# Reading the interface of a minibinder, mutant by mutant

Our target was an ABM domain-containing protein.

Target sequence: MSAVVLPEPDADESGPYTHLGFAKAKPGHEEAVEELILGLVGPLRAESGCVEFHVHRDRADRSSFVIYEMFRSKAELEEHLGMQYVHDFRRDIQPHVEGPLRQQFLRMCSTHPAVGE

Starting binder sequence: SKPTINTDQFFNLVYDGLAEAIKEIEENLKEKLTDKEIQEEASRLADEIMKKIDIILGDGYIVDVSPENIEGFREWAKEELVLYLEYVNDEL

Structure prediction before any mutation:
Amino acid sequence: MSAVVLPEPDADESGPYTHLGFAKAKPGHEEAVEELILGLVGPLRAESGCVEFHVHRDRADRSSFVIYEMFRSKAELEEHLGMQYVHDFRRDIQPHVEGPLRQQFLRMCSTHPAVGE
Amino acid sequence: SKPTINTDQFFNLVYDGLAEAIKEIEENLKEKLTDKEIQEEASRLADEIMKKIDIILGDGYIVDVSPENIEGFREWAKEELVLYLEYVNDEL
Repeated sequence: MSAVVLPEPDADESGPYTHLGFAKAKPGHEEAVEELILGLVGPLRAESGCVEFHVHRDRADRSSFVIYEMFRSKAELEEHLGMQYVHDFRRDIQPHVEGPLRQQFLRMCSTHPAVGE
Repeated sequence: SKPTINTDQFFNLVYDGLAEAIKEIEENLKEKLTDKEIQEEASRLADEIMKKIDIILGDGYIVDVSPENIEGFREWAKEELVLYLEYVNDEL
């Protein structure tokens, strides 16, 4: 399964690798989308590379979800994206969303308290 | 000097092309496809997306995305299209 292309960290970057996902549920599918995304919490947080994983619903738009994920490195995020349960999620969410999840990649400018020690 | 297209901006162009391709699938897929035909159609649509991006950008931009990463975007788009084609195909 091909993973999304992940930007390279900067040469002087030393912190964890942060990724935001944005899902837009079809009308009436908000709970199905939430359930599917929440289903990732257990297996994703069990991965040794996972630093943080949090699921959010937009306060003003119940159809919009923001997924915050942070991995110890770009390489561990790539490894995660290649896992079967991630592929299964990408397949199973297709009937419920307006389109593919939009993504944003971030450089952490502060230190993470659990990783930067 | 020319504006630059980075990886995030390139991804957004690919995403927009995917959204168009999904609409084409919904409007045009009328008969069941085999697994092989799904792979072939996804590849054709992904190639079409990349060609449209080349046209949009032309010579007007510096593309700060390696050929390897551009190919990675094409493969990602193909995989998204396979998943969507499988979904629509199952409903025929």

Every structure and every verdict on binding here came from computation, and none from experiment.

## 1. N12D, L18V and L83M

We began with N12D, L18V and L83M, which together were computed to be unfavorable. In the starting binder, Asn12 and Leu18 of helix 1 respectively hydrogen-bonded to target Arg102 and rested against target Pro100. Leu83 of helix 3 lay against target Arg90, Arg91 and Gln94. The mutant could not be placed reliably on the target, so its contacts offered no explanation.

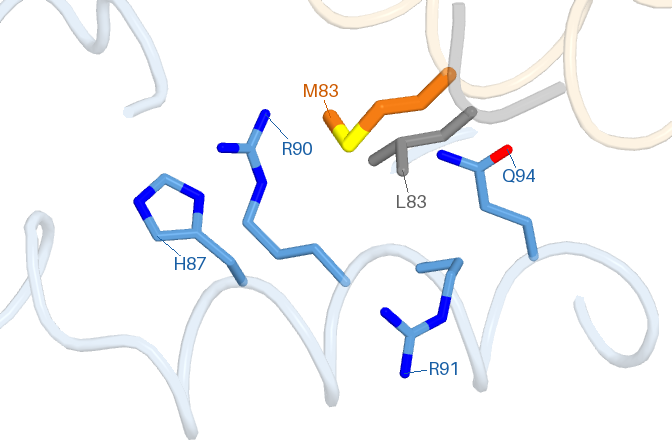
L83M is shown near target His87, Arg90, Arg91 and Gln94, with the old side chain gray, the new one orange and target residues blue. In every panel, a dashed line is a polar contact in that particular model; the description keeps to bonds found in a majority of the models.

## 2. Y15R and E75D

With Y15R and E75D, the modelled interaction got much weaker. Binder Tyr15, in helix 1, had covered target Pro100 and Arg102 and hydrogen-bonded to the Pro100 backbone, while binder Glu75, in helix 3, had no lasting partner. No dependable arrangement emerged for the mutant. A positive charge beside target Arg102 was a plausible problem, though Y15R was never tried alone.

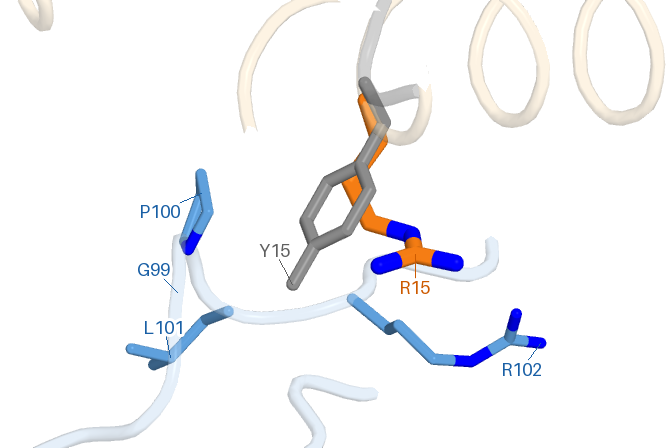
Y15R is shown beside target Gly99, Pro100, Leu101 and Arg102.

## 3. F11I, D16Y and L18R

Next came F11I, D16Y and L18R, all in helix 1, and the set was computed to be strongly unfavorable. Binder Phe11 had nestled against target Val4 and Gln103, and binder Asp16 had formed a salt bridge with target Arg102. The mutant's placement was uncertain. Losing that charge pair, reshaping position 11 or bringing a charge toward target Pro100 could each have contributed.

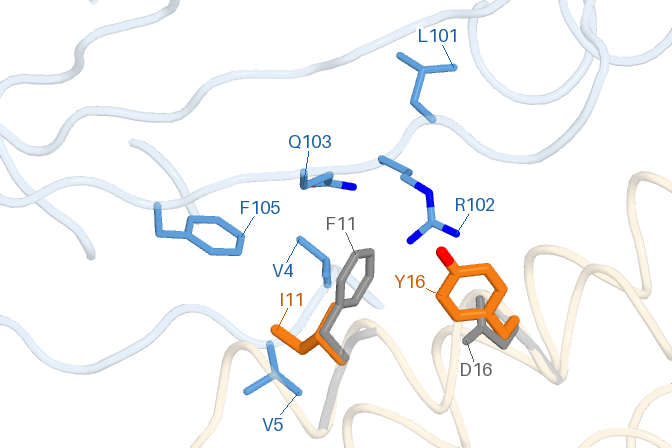
F11I and D16Y are shown laid onto the earlier design's pose, near target Val4, Arg102, Gln103 and Phe105.

## 4. Y15I, N69F and Y84T

Y15I, N69F and Y84T left the modelled interaction about the same. Binder Ile15 still touched target Pro100 and Arg102, but lacked tyrosine's hydrogen bond. On helix 3, Phe69 reached target Pro7 as well as Val5, and Thr84 and Glu80 hydrogen-bonded to target Gln94. A salt bridge also appeared between binder Glu26 and target Lys26. Gains and losses may have cancelled, and the starting design remained the running best.

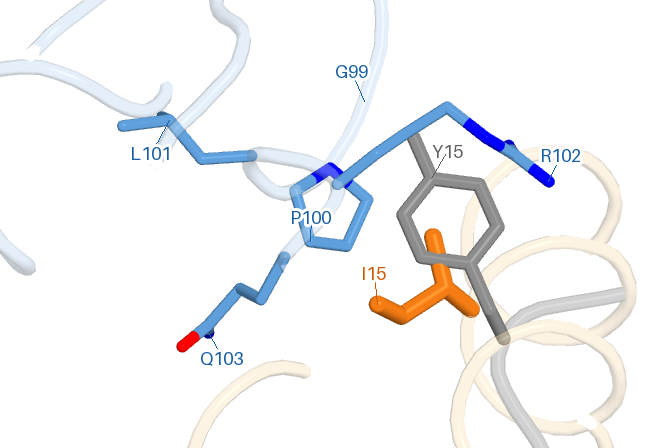
Y15I is shown with the target stretch from Gly99 to Gln103.

## 5. D8Q

The single mutation D8Q made the modelled interaction much stronger. Asp8, in binder helix 1, had only grazed target Pro7 and Phe105, whereas Gln8 hydrogen-bonded to the backbone of target Gln103 and Phe105. Why might that suit a strand? Glutamine reaches farther than aspartate, and its amide can both donate and accept hydrogen bonds, much as a neighboring strand would. This mutant became the running best.

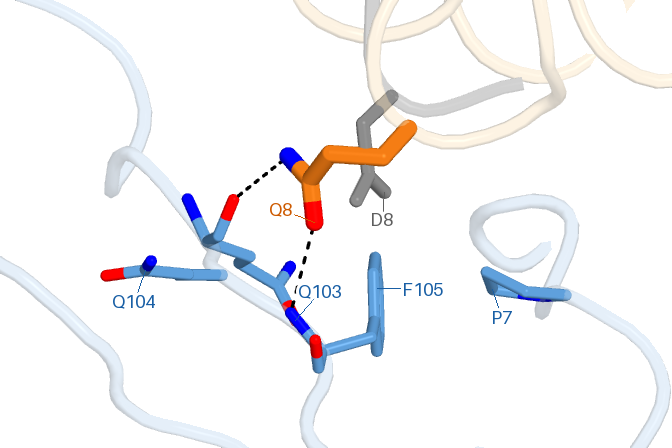
D8Q is shown with target Pro7, Gln103, Gln104 and Phe105.

## 6. F11Q

One helical turn along, F11Q was computed to be highly unfavorable. Binder Phe11 had pressed against target Val4, Arg102 and Gln103, and Gln11 exchanged that packing for a hydrogen bond to the Gln103 backbone. Binder Thr7 also lost touch with target Pro7. Despite some new contacts elsewhere, a polar side chain apparently could not replace the nonpolar cover at this position.

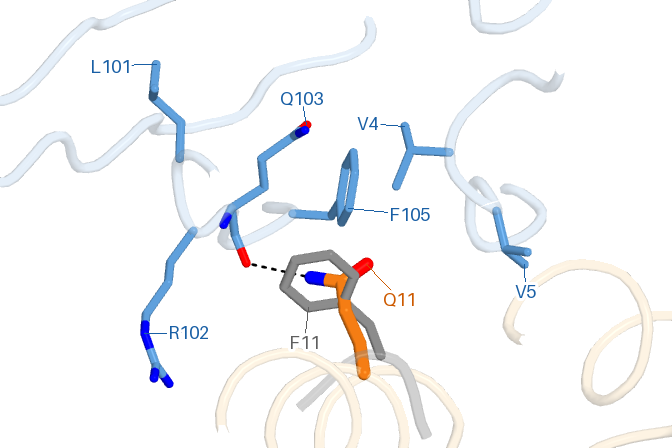
F11Q is shown among target Val4, Arg102, Gln103 and Phe105.

## 7. E75D and Y87F

The pair E75D and Y87F was computed to be roughly neutral. Binder position 75 merely brushed target Ser2 with either acid. Farther along helix 3, Phe87 lay against target Gln94 and Pro95 just as tyrosine had, suggesting that the ring supplied the contact and the hydroxyl was dispensable. Neither mutation was kept.

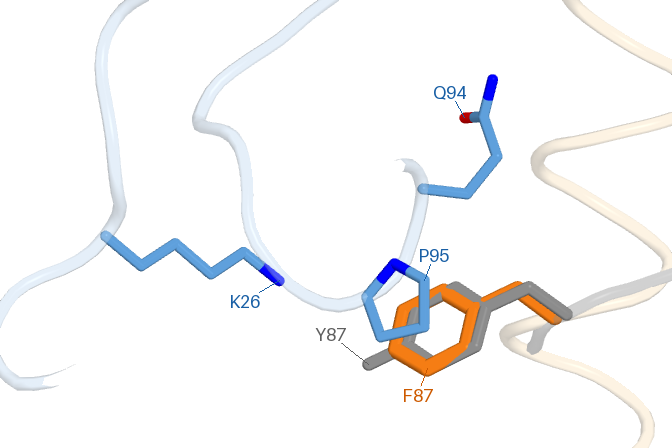
Y87F is shown near target Lys26, Gln94 and Pro95.

## 8. E75Q and E80D

After E75Q and E80D, the modelled interaction got weaker. Binder Gln75 stayed at the fringe of target Ser2, and binder Asp80 preserved the salt bridge to target Arg90. Binder Trp76 gained contact with that arginine but lost target Ala3. The shorter acid may have shifted helix 3, although the contacts did not clearly account for the decline.

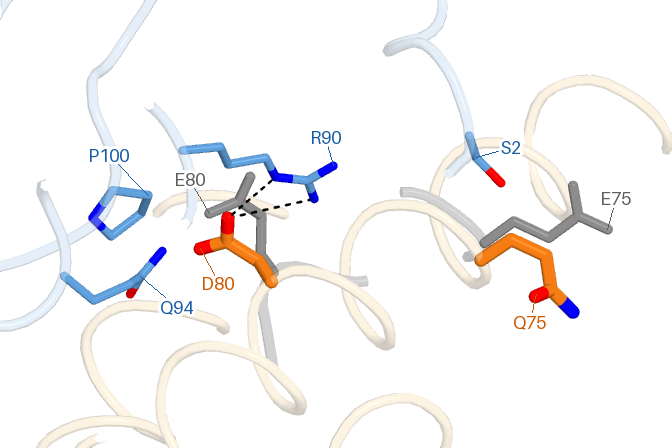
E80D and E75Q are shown with target Ser2, Arg90, Gln94 and Pro100.

## 9. E79V

E79V made little difference to the modelled interaction. Glu79, in binder helix 3, had leaned on target Met1 and hydrogen-bonded to the Ser2 backbone. Valine gave up the bond but sat against both residues, so simple packing seemed an adequate substitute at the target's N-terminus. The running best still carried only D8Q.

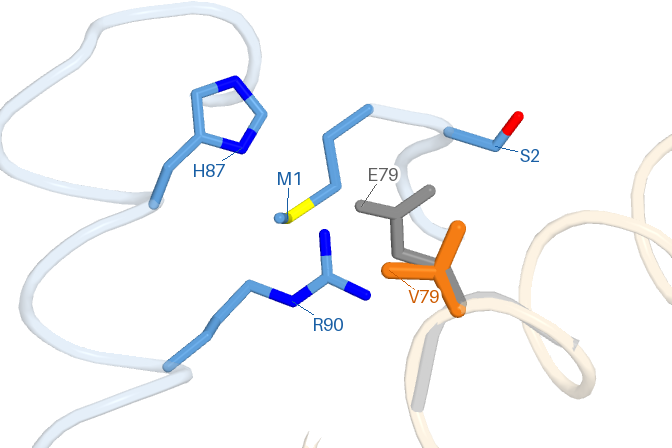
E79V is shown near target Met1, Ser2, His87 and Arg90.

## 10. L18Q, E75D and Y84Q

The mutant carrying L18Q, E75D and Y84Q was computed to be unfavorable. Binder Gln18 hardly reached target Pro100, where leucine had made a steady contact, and binder positions 75 and 84 remained peripheral. Binder Phe11 also moved from target Val4 and Arg102 toward Phe105. Proline's nonpolar ring plausibly preferred leucine, but each replacement of Leu18 had come with other mutations.

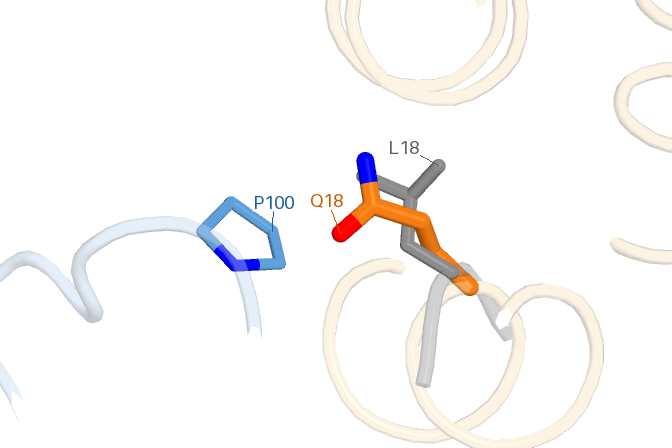
L18Q is shown beside target Pro100.

## 11. I22K, R44K and W76Y

I22K, R44K and W76Y changed one residue in each binder helix, and the modelled interaction got far weaker. Binder Lys22 hydrogen-bonded to target Gln94, whereas isoleucine had skimmed target Gly99 and Pro100. Binder position 44 had no regular partner before or after. Binder Tyr76 held target Val4 but lost Ala3, and binder Tyr15 lost its bond to the target backbone. Either the smaller ring or the added charge might have disturbed the fit.

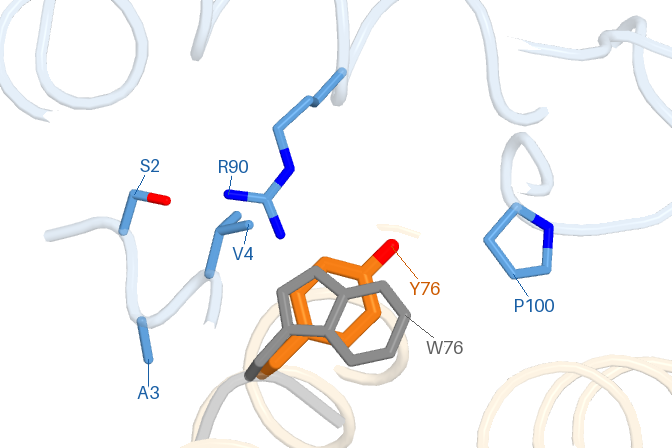
W76Y is shown with target Ser2, Ala3, Val4, Arg90 and Pro100.

## 12. Q8L

On its own, Q8L was computed to be very unfavorable. Binder Leu8 made only glancing contact with target Gln103 and Phe105, and the backbone hydrogen bonds disappeared. Leucine is close to glutamine in size but has no amide, so this comparison pointed to hydrogen bonding as the reason glutamine had helped.

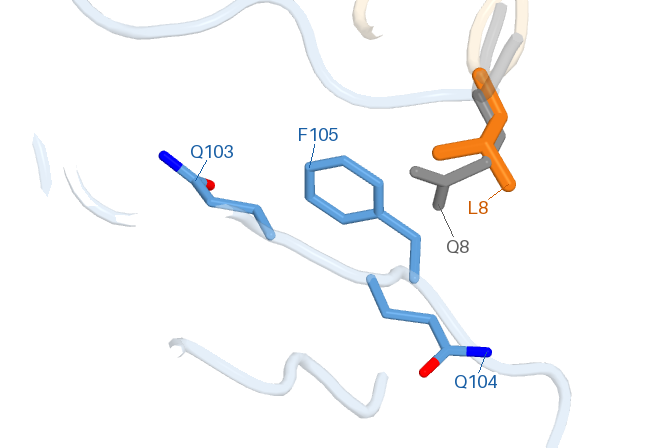
Q8L is shown alongside target Gln103, Gln104 and Phe105.

## 13. G72Y, E75T and W76L

With G72Y, E75T and W76L in helix 3, the modelled interaction became much weaker. Binder Tyr72 spread over target Val4, Val5 and Leu6, a stretch that glycine had scarcely touched, while binder Thr75 only brushed target Ala3. Binder Leu76 lost tryptophan's hold on target Ala3 and Val4, and binder Asn69 and Phe73 let go of target Val5. The new ring may have displaced existing packing, or the tryptophan may have been too much to lose.

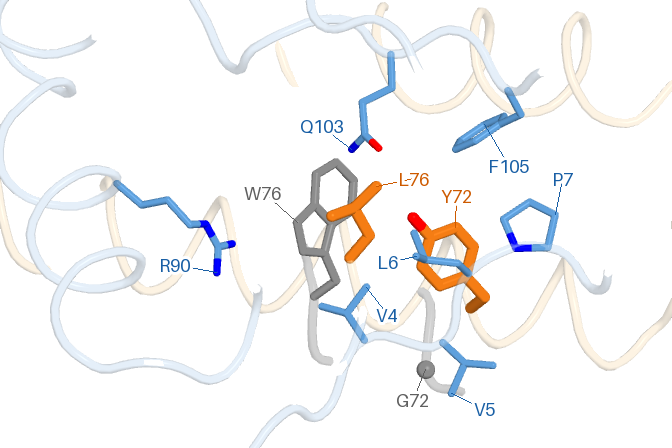
G72Y and W76L are shown near target Val4, Val5, Leu6 and Gln103.

## 14. Y15I and Y84H

Y15I returned, now with Y84H, and the combination was computed to be favorable. Binder Ile15 kept contact with target Pro100 and Arg102, without the backbone hydrogen bond. Binder His84 hydrogen-bonded to target Gln94, which tyrosine had only grazed. Binder Ala19 also met target Pro100, and binder Glu26 paired with target Lys26.

A compact polar residue may have suited position 84, but similar contacts had brought no gain in mutant 4, so neither mutation could take the credit. Both joined D8Q in the running best.

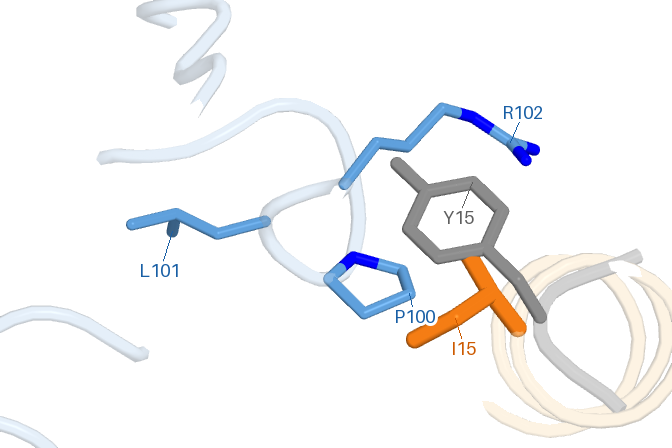
Y15I is shown against target Pro100, Leu101 and Arg102.

## 15. Q8N, I22M and H84F

Together, Q8N, I22M and H84F weakened the modelled interaction. Binder Asn8 bonded to the backbone of target Phe105 but no longer to Gln103, as one might expect of a shorter amide. Binder Met22 touched target Pro100 as isoleucine had, while binder Phe84 lay against target Gln94 without histidine's hydrogen bond. The salt bridge to target Lys26 also vanished. Any of these polar losses could have mattered.

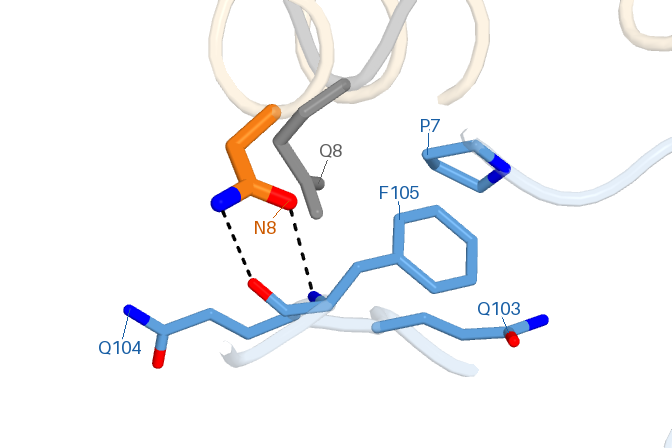
Q8N is shown with target Pro7, Gln103, Gln104 and Phe105.

## 16. F11L, I15Y and E75S

With F11L, I15Y and E75S, the modelled interaction got stronger. Binder Leu11 retained nonpolar contact with target Val4 and Phe105 but left Gln103. The restored binder Tyr15 covered target Pro100 and Arg102 and now hydrogen-bonded to the Gln103 backbone, perhaps using room freed by the smaller leucine. Binder Ser75 formed a hydrogen bond to target Ser2, which glutamate had hardly engaged. Their separate contributions were unresolved, and all three were kept.

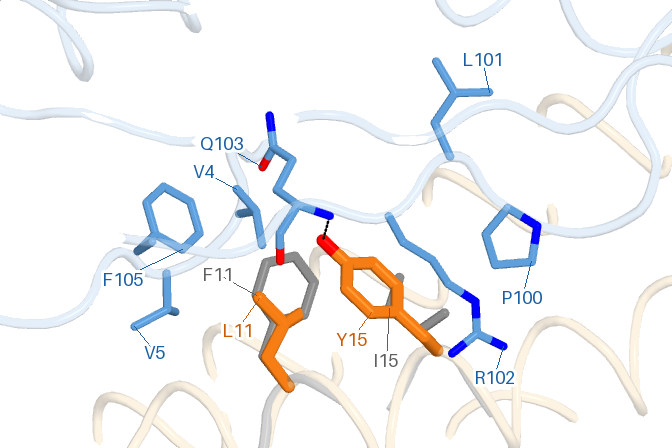
I15Y and F11L are shown among target Val4, Pro100, Arg102, Gln103 and Phe105.

## What the predictions favored

Mutant 16 was the best overall. It differed from the start by D8Q, F11L, E75S and Y84H, and its modelled interaction was much stronger, with a confidently predicted interface.

Final binder sequence: SKPTINTQQFLNLVYDGLAEAIKEIEENLKEKLTDKEIQEEASRLADEIMKKIDIILGDGYIVDVSPENIEGFRSWAKEELVLHLEYVNDEL

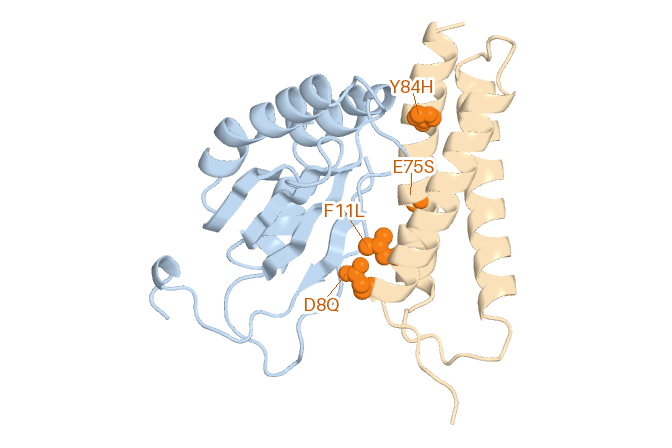
The whole final complex is shown with the target pale blue, the binder pale orange and the side chains that differ from the start as orange spheres.

So what did this target ask of a binder? On helix 1, the predictions most clearly favored glutamine at position 8, with the reach to bond to the backbone of target Gln103 and Phe105. They favored leucine or phenylalanine at position 11, against target Val4, and accepted tyrosine or isoleucine at position 15, over target Pro100 and Arg102. The best design also kept Leu18 and Ile22 against that target loop, with Asp16 and Glu26 opposite target Arg102 and Lys26.

On helix 3, the favored design laid Phe73 and Trp76 along the target's N-terminal segment, and set Glu80, Leu83 and a ring at position 87 against the target helix from Arg90 to Pro95. Its Ser75 and His84 added hydrogen bonds, though support for them came only from combined mutations.

The predictions argued most directly against aspartate or leucine at binder position 8 and glutamine at position 11. More tentatively, they discouraged positive charges at binder positions 15, 18 and 22, shorter side chains at 8 and 80, and smaller replacements for Trp76.